A minibinder against an actinomycete NUDIX hydrolase

A site built largely of loops and strands offers a binder a mixed surface. On this NUDIX hydrolase from Actinomycetes, aliphatic and aromatic side chains lay among charged groups and exposed backbone. The chemical problem was to cover the nonpolar patches while compensating the polar groups for any water they lost.

Target sequence: MEGQQWSHGTVGAQIIILTPAGEVLLQLRDNNPLIAFPGTWCIPGGHLEPGEEPRDCVIRELQEEMQLLVAPSDVKHLFSRQRTYGFEHTFWIRRDVDVGQIRLTEGQAVELHSRPSLWGLTLGYEDHEVLREFFRDLDTGGLP

Starting minibinder, 82 residues: MRISDEVVEEIVNGPGKNLSDVAEEFLEAVGIESPEKREKVKNRFLFFSKYHSSSSRERGIERRRERLAPFLRRLAEELEEE

All structures and outcomes described here were computed, and none came from an assay. Each mutant was made from, and compared with, the best design at that point, called the baseline.

With S55G, predicted binding came out about equal to that of the starting design. The serine, in the binder loop between helices 3 and 4, had rested against target T105 and hydrogen-bonded to its backbone. Glycine only grazed target D30 and G107, which suggested that the serine's contacts were worth little. The baseline was unchanged.

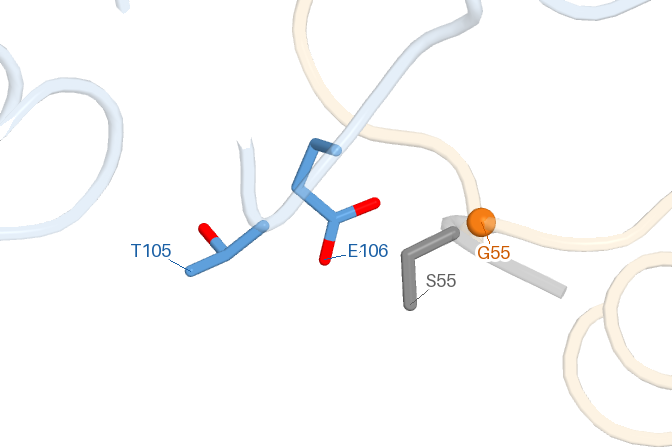
S55G near target T105 and E106, with the old side chain in gray, the new one in orange and target residues in blue. Dashes in these pictures mark polar contacts in a single prediction; a bond that most other predictions lack is treated as absent in the text.

L46V, in binder helix 3, had a neutral influence on modelled binding. Valine kept the backbone hydrogen bond to target Y125 and added packing against target A36, Y85 and Y125, while binder K50 lost its packing on that same Y85. Gain and loss may have cancelled, and the baseline stood.

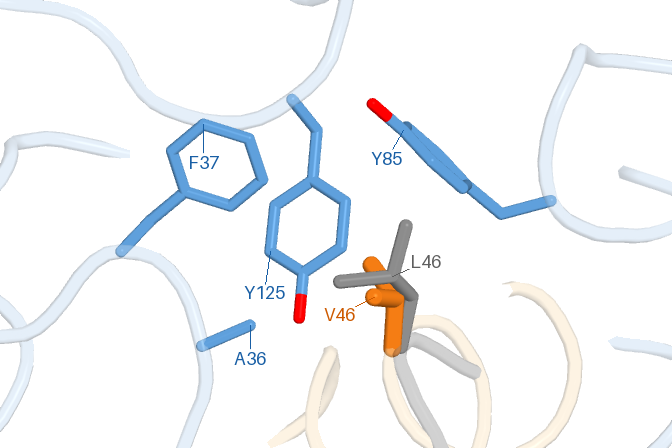
L46V among target A36, F37, Y85 and Y125.

The mutant carrying F47Y and K50L fell far short of the baseline in predicted binding and was dropped. In helix 3, F47 had lain against target T10, V11, H47, Y85 and G86, and K50 had formed salt bridges with target E88 and D127. The mutant could not be placed reliably on the target. A hydroxyl added to a closely packed ring, the loss of a paired charge, or both could have been responsible.

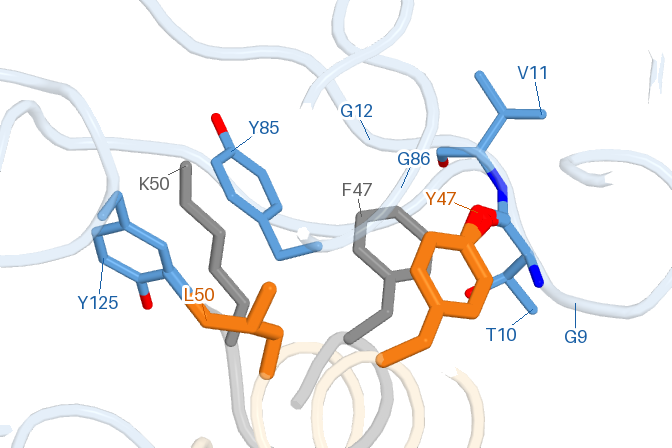
F47Y and K50L with target T10, V11, Y85, G86 and Y125.

S49T counted as a predicted winner and entered the baseline. Like serine, threonine at this helix 3 position touched target I35 and hydrogen-bonded to target R29, Y125 and the backbone of A36. Nearby, binder S53 lost a backbone hydrogen bond to target E106. The contacts did not explain the gain, although the extra methyl group may have improved the fit while preserving the hydroxyl.

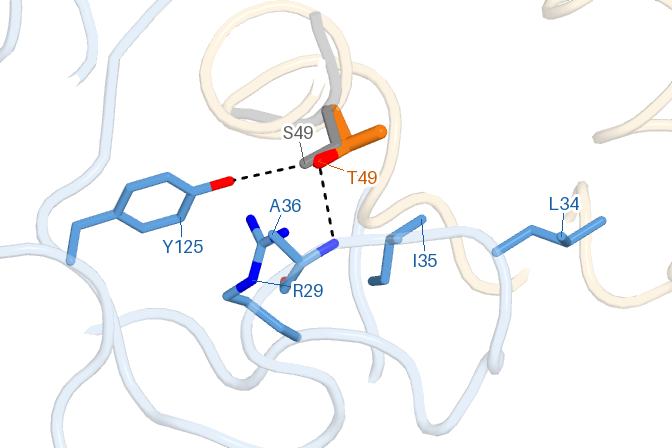
S49T beside target R29, I35, A36 and Y125.

When the binder carried L19M and F47L, its expected affinity fell steeply, and neither replacement was kept. L19, in helix 2, had covered target L34, I35 and A36, while the F47 ring had met target G9, T10, V11, H47 and Y85. No dependable bound arrangement emerged. Both replacements were nonpolar, so shape probably mattered at one or both positions.

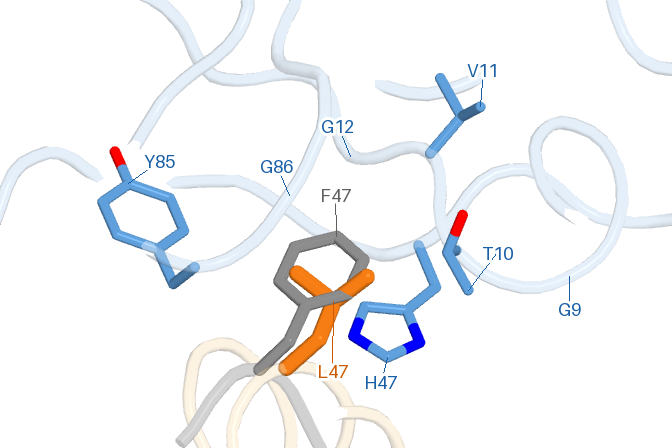
F47L with target T10, V11, H47 and Y85.

As for K50I, computed binding got much worse, and lysine stayed. Its hydrocarbon stem had packed against target Y85 and Y125 while its ammonium group paired with target E88 and D127. Isoleucine offered only hydrocarbon, and the mutant had no trustworthy placement. Leaving the carboxylates without their partner was a likely cause.

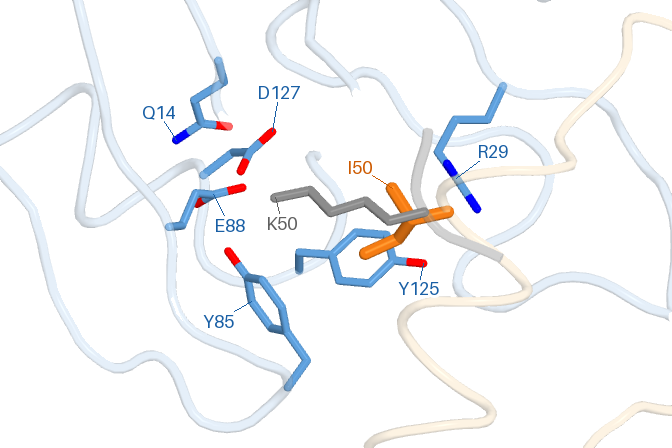
K50I laid onto the earlier design's pose, with target Q14, Y85, E88, Y125 and D127.

With K50L alone, predicted binding came out far weaker than for the baseline, which was retained. Again the complex could not be modelled with confidence. Leucine suits a helix better than isoleucine does, so the shared failure pointed to the loss of lysine's charge and reach. This replacement could have accounted for the earlier double mutant's failure, leaving the effect of F47Y unknown.

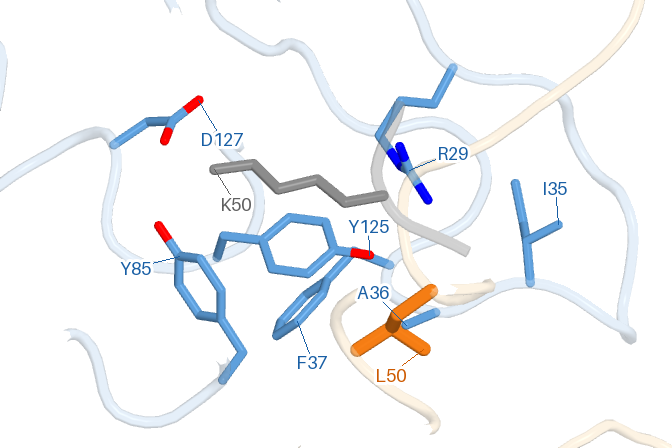
K50L laid onto the earlier design's pose, with target R29, Y85, Y125 and D127.

T49W strongly disfavored modelled binding and was discarded. Threonine had sat among target R29, I35, A36 and Y125, whereas the tryptophan mutant found no convincing fit. The indole was presumably too large for this space, and it lacked the hydroxyl.

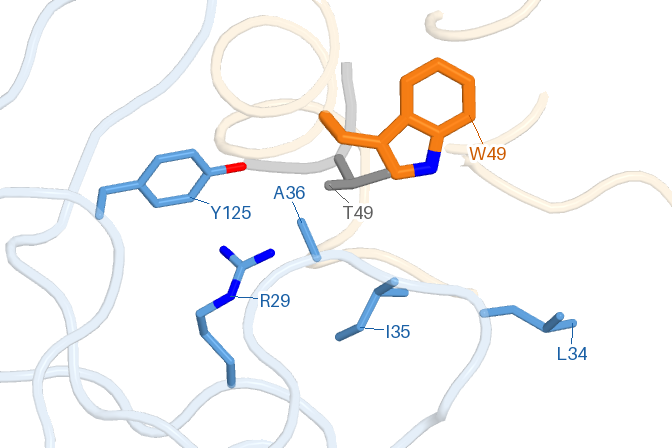
T49W with target R29, L34, I35, A36 and Y125.

The binder carrying V7T and S53Q outperformed the baseline in the predictions, and both replacements were carried forward. Position 7, in helix 1, had no persistent target contact before or after. In the loop, S53 had packed only on target I35, while glutamine lay against target R29 and E106 and hydrogen-bonded to E106 and the D30 backbone. Binder K50 and S54 gained hydrogen bonds to target Q14 and D30, respectively, though binder Y51 lost contact with target G12. The longer polar side chain was the likelier contributor, but it was not tested alone.

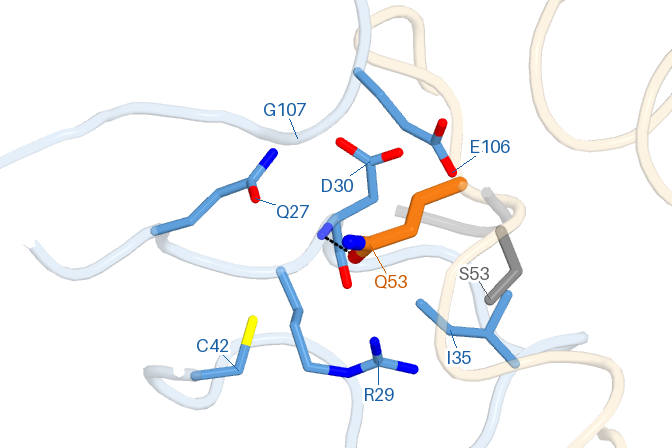
S53Q among target R29, D30, I35 and E106.

R64Q ranked as a winner for computed binding and joined the baseline. Arginine, in helix 4, had packed against target L34 and I35. Glutamine preserved that packing and added a hydrogen bond to the L34 backbone, while binder Q53 gained contact with target I35. A neutral amide plausibly suited this nonpolar patch and its exposed backbone better than a charged group did.

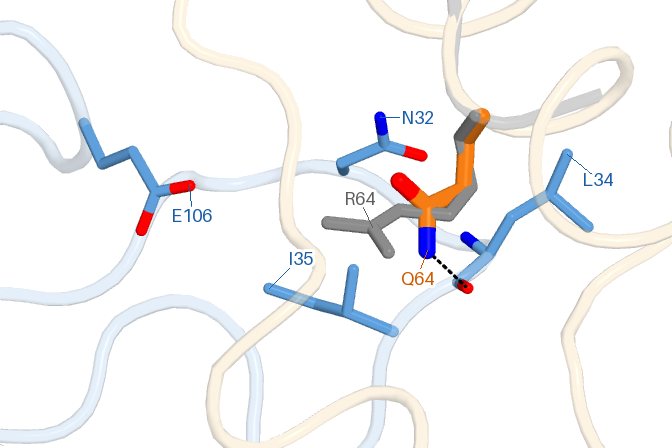
R64Q near target N32, L34, I35 and E106.

When the binder carried Q53R and S54A, its predicted affinity held steady, so the baseline remained. Arginine exchanged glutamine's contacts with target D30, I35 and E106 for a salt bridge to target E64 and packing on target E65. Binder position 54 only brushed the target as either residue. Despite added contacts from binder T49, K50 and Y51, the loop seemed to have traded one arrangement for another of similar worth.

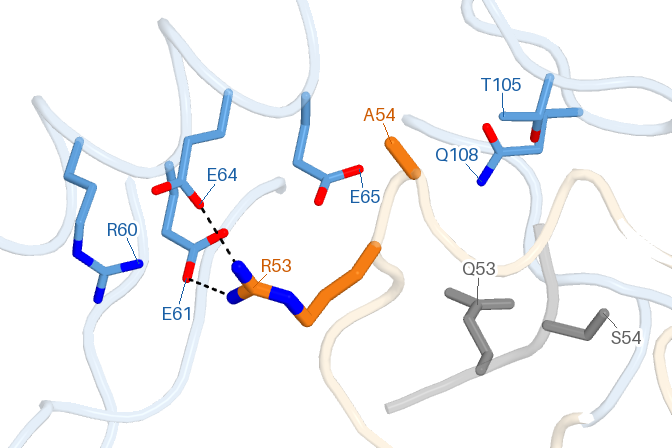
Q53R and S54A, with the old binder laid onto the new pose, near target E64, E65, T105 and Q108.

In the case of L46Y, modelled binding stayed where it was, and the replacement was not adopted. Tyrosine, like leucine, touched target A36 and made a backbone hydrogen bond to target Y125. The ring apparently had room but found nothing more to engage.

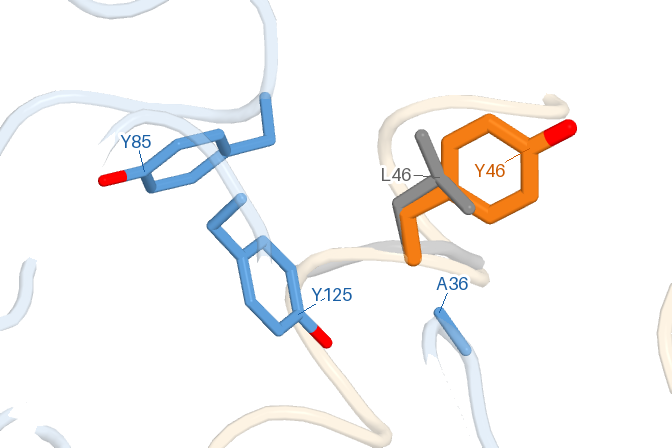
L46Y beside target A36, Y85 and Y125.

With T49L, computed binding came out far weaker, and threonine was retained. Leucine only skimmed target R29, L34 and Y125, giving up the packing on target I35 and the hydrogen bonds to target R29 and A36. Binder K50 also lost its bond to target Q14, and binder F47 its contact with target G9. A larger side chain without a hydroxyl seemed to unsettle its neighbors too.

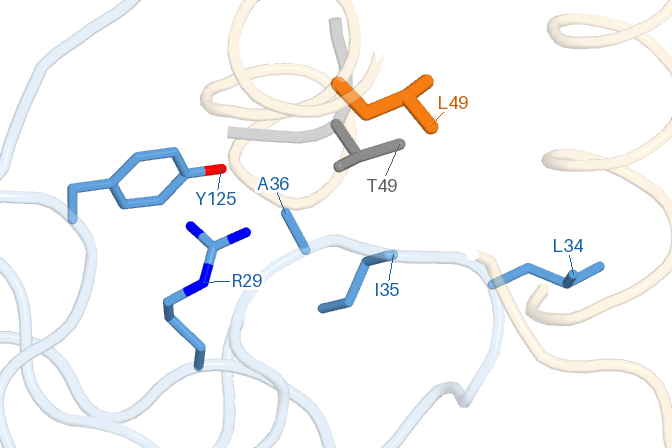
T49L among target R29, L34, I35, A36 and Y125.

L46V and S55G together favored predicted binding, and both entered the baseline. Valine extended leucine's packing on target A36 to target Y85 and Y125. Glycine gave up serine's contact with target E106 and made backbone hydrogen bonds to target D30 and N32. Binder F47 gained contact with target G12, while binder K50 lost its hydrogen bond to target Y85 and binder Q53 its packing on target E106. Each replacement had been neutral in the starting design, so the benefit may have depended on their pairing or on the intervening changes.

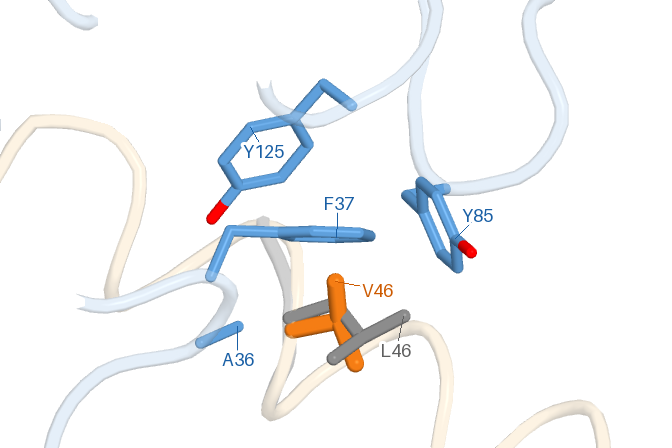
L46V with target A36, F37, Y85 and Y125.

The mutant carrying H52S matched the baseline in modelled binding and was not kept. This loop histidine had rested on target H47, whereas serine made only glancing contact with target I35 and H47. The contact between the two histidines appeared dispensable.

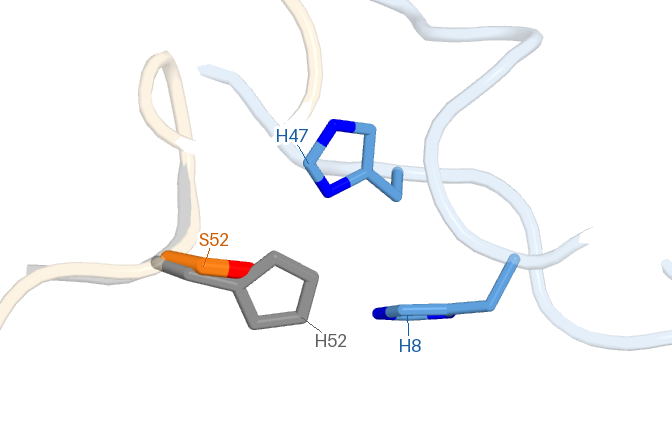
H52S near target H8 and H47.

T49F with Q64M was a predicted loser by a wide margin, and the baseline stood. Phenylalanine packed on target L34 and I35 but lost the hydrogen bond to the target A36 backbone. Methionine kept glutamine's packing but lost the bond to the target L34 backbone. Along helix 4, binder G60, I61 and L68 lost their contacts with target N32, P33 and L34. The result fitted the other bulky replacements at position 49, though the blame could not be apportioned.

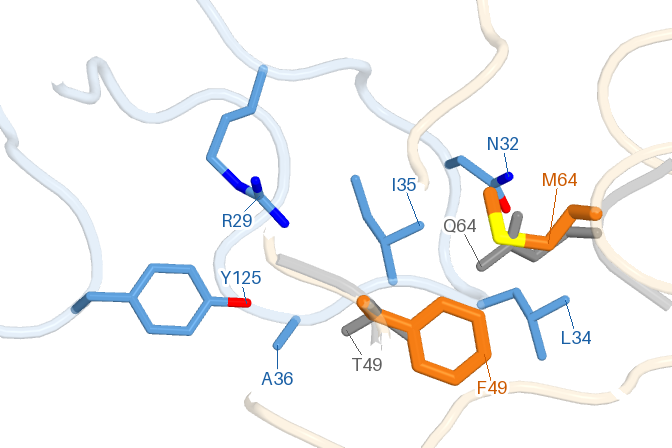
T49F and Q64M with target R29, N32, L34, I35 and A36.

When the binder carried I61Q and Q64Y, its expected affinity fell sharply, and both were rejected. I61 had packed on target P33, which glutamine scarcely reached. Tyrosine retained the packing and hydrogen bond of Q64, yet binder G60 and L68 again lost hold of target N32 and L34, and new contacts from helix 3 did not compensate. Either lost nonpolar contact at 61 or added bulk at 64 may have displaced helix 4.

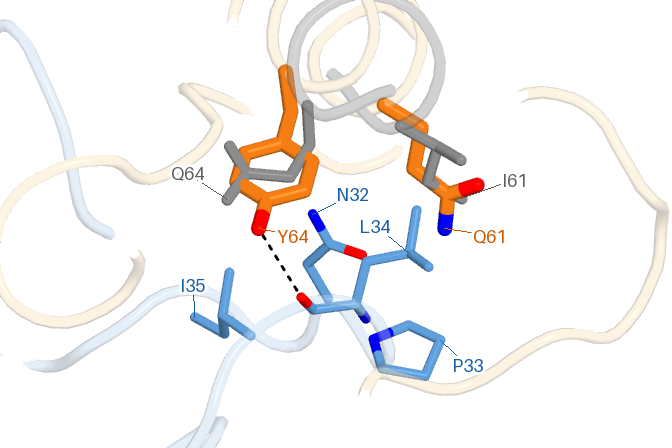
I61Q and Q64Y beside target N32, P33, L34 and I35.

The best design overall carried V7T, L46V, S49T, S53Q, S55G and R64Q. It was predicted to bind far better than the starting design, with a confidently modelled interface.

Final sequence: MRISDETVEEIVNGPGKNLSDVAEEFLEAVGIESPEKREKVKNRFVFFTKYHQSGSRERGIERQRERLAPFLRRLAEELEEE

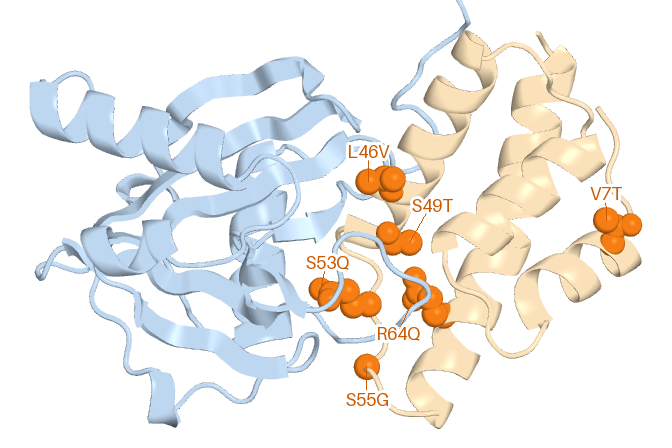
The whole final complex, with the target in pale blue, the binder in pale orange and side chains that differ from the start as orange spheres.

The predictions favored an interface centered on binder helix 3. They preferred a small hydroxyl-bearing residue at 49, threonine over serine, and a lysine at 50 to meet target E88. F47 and the nearby loop residue Y51 supplied aromatic packing around target H47, although neither was varied alone. Binder L19, I61, Q64 and L68 covered the target loop from P33 to A36, with glutamine preferred to arginine at 64. Glutamine at 53, valine at 46 and glycine at 55 belonged to favorable combinations, while binder positions 46 and 52 to 55 tolerated change. The predictions argued against bulk at 49 and aliphatic residues at 50 and, less certainly because the replacements came in pairs, against disturbing L19, F47, I61 or Q64.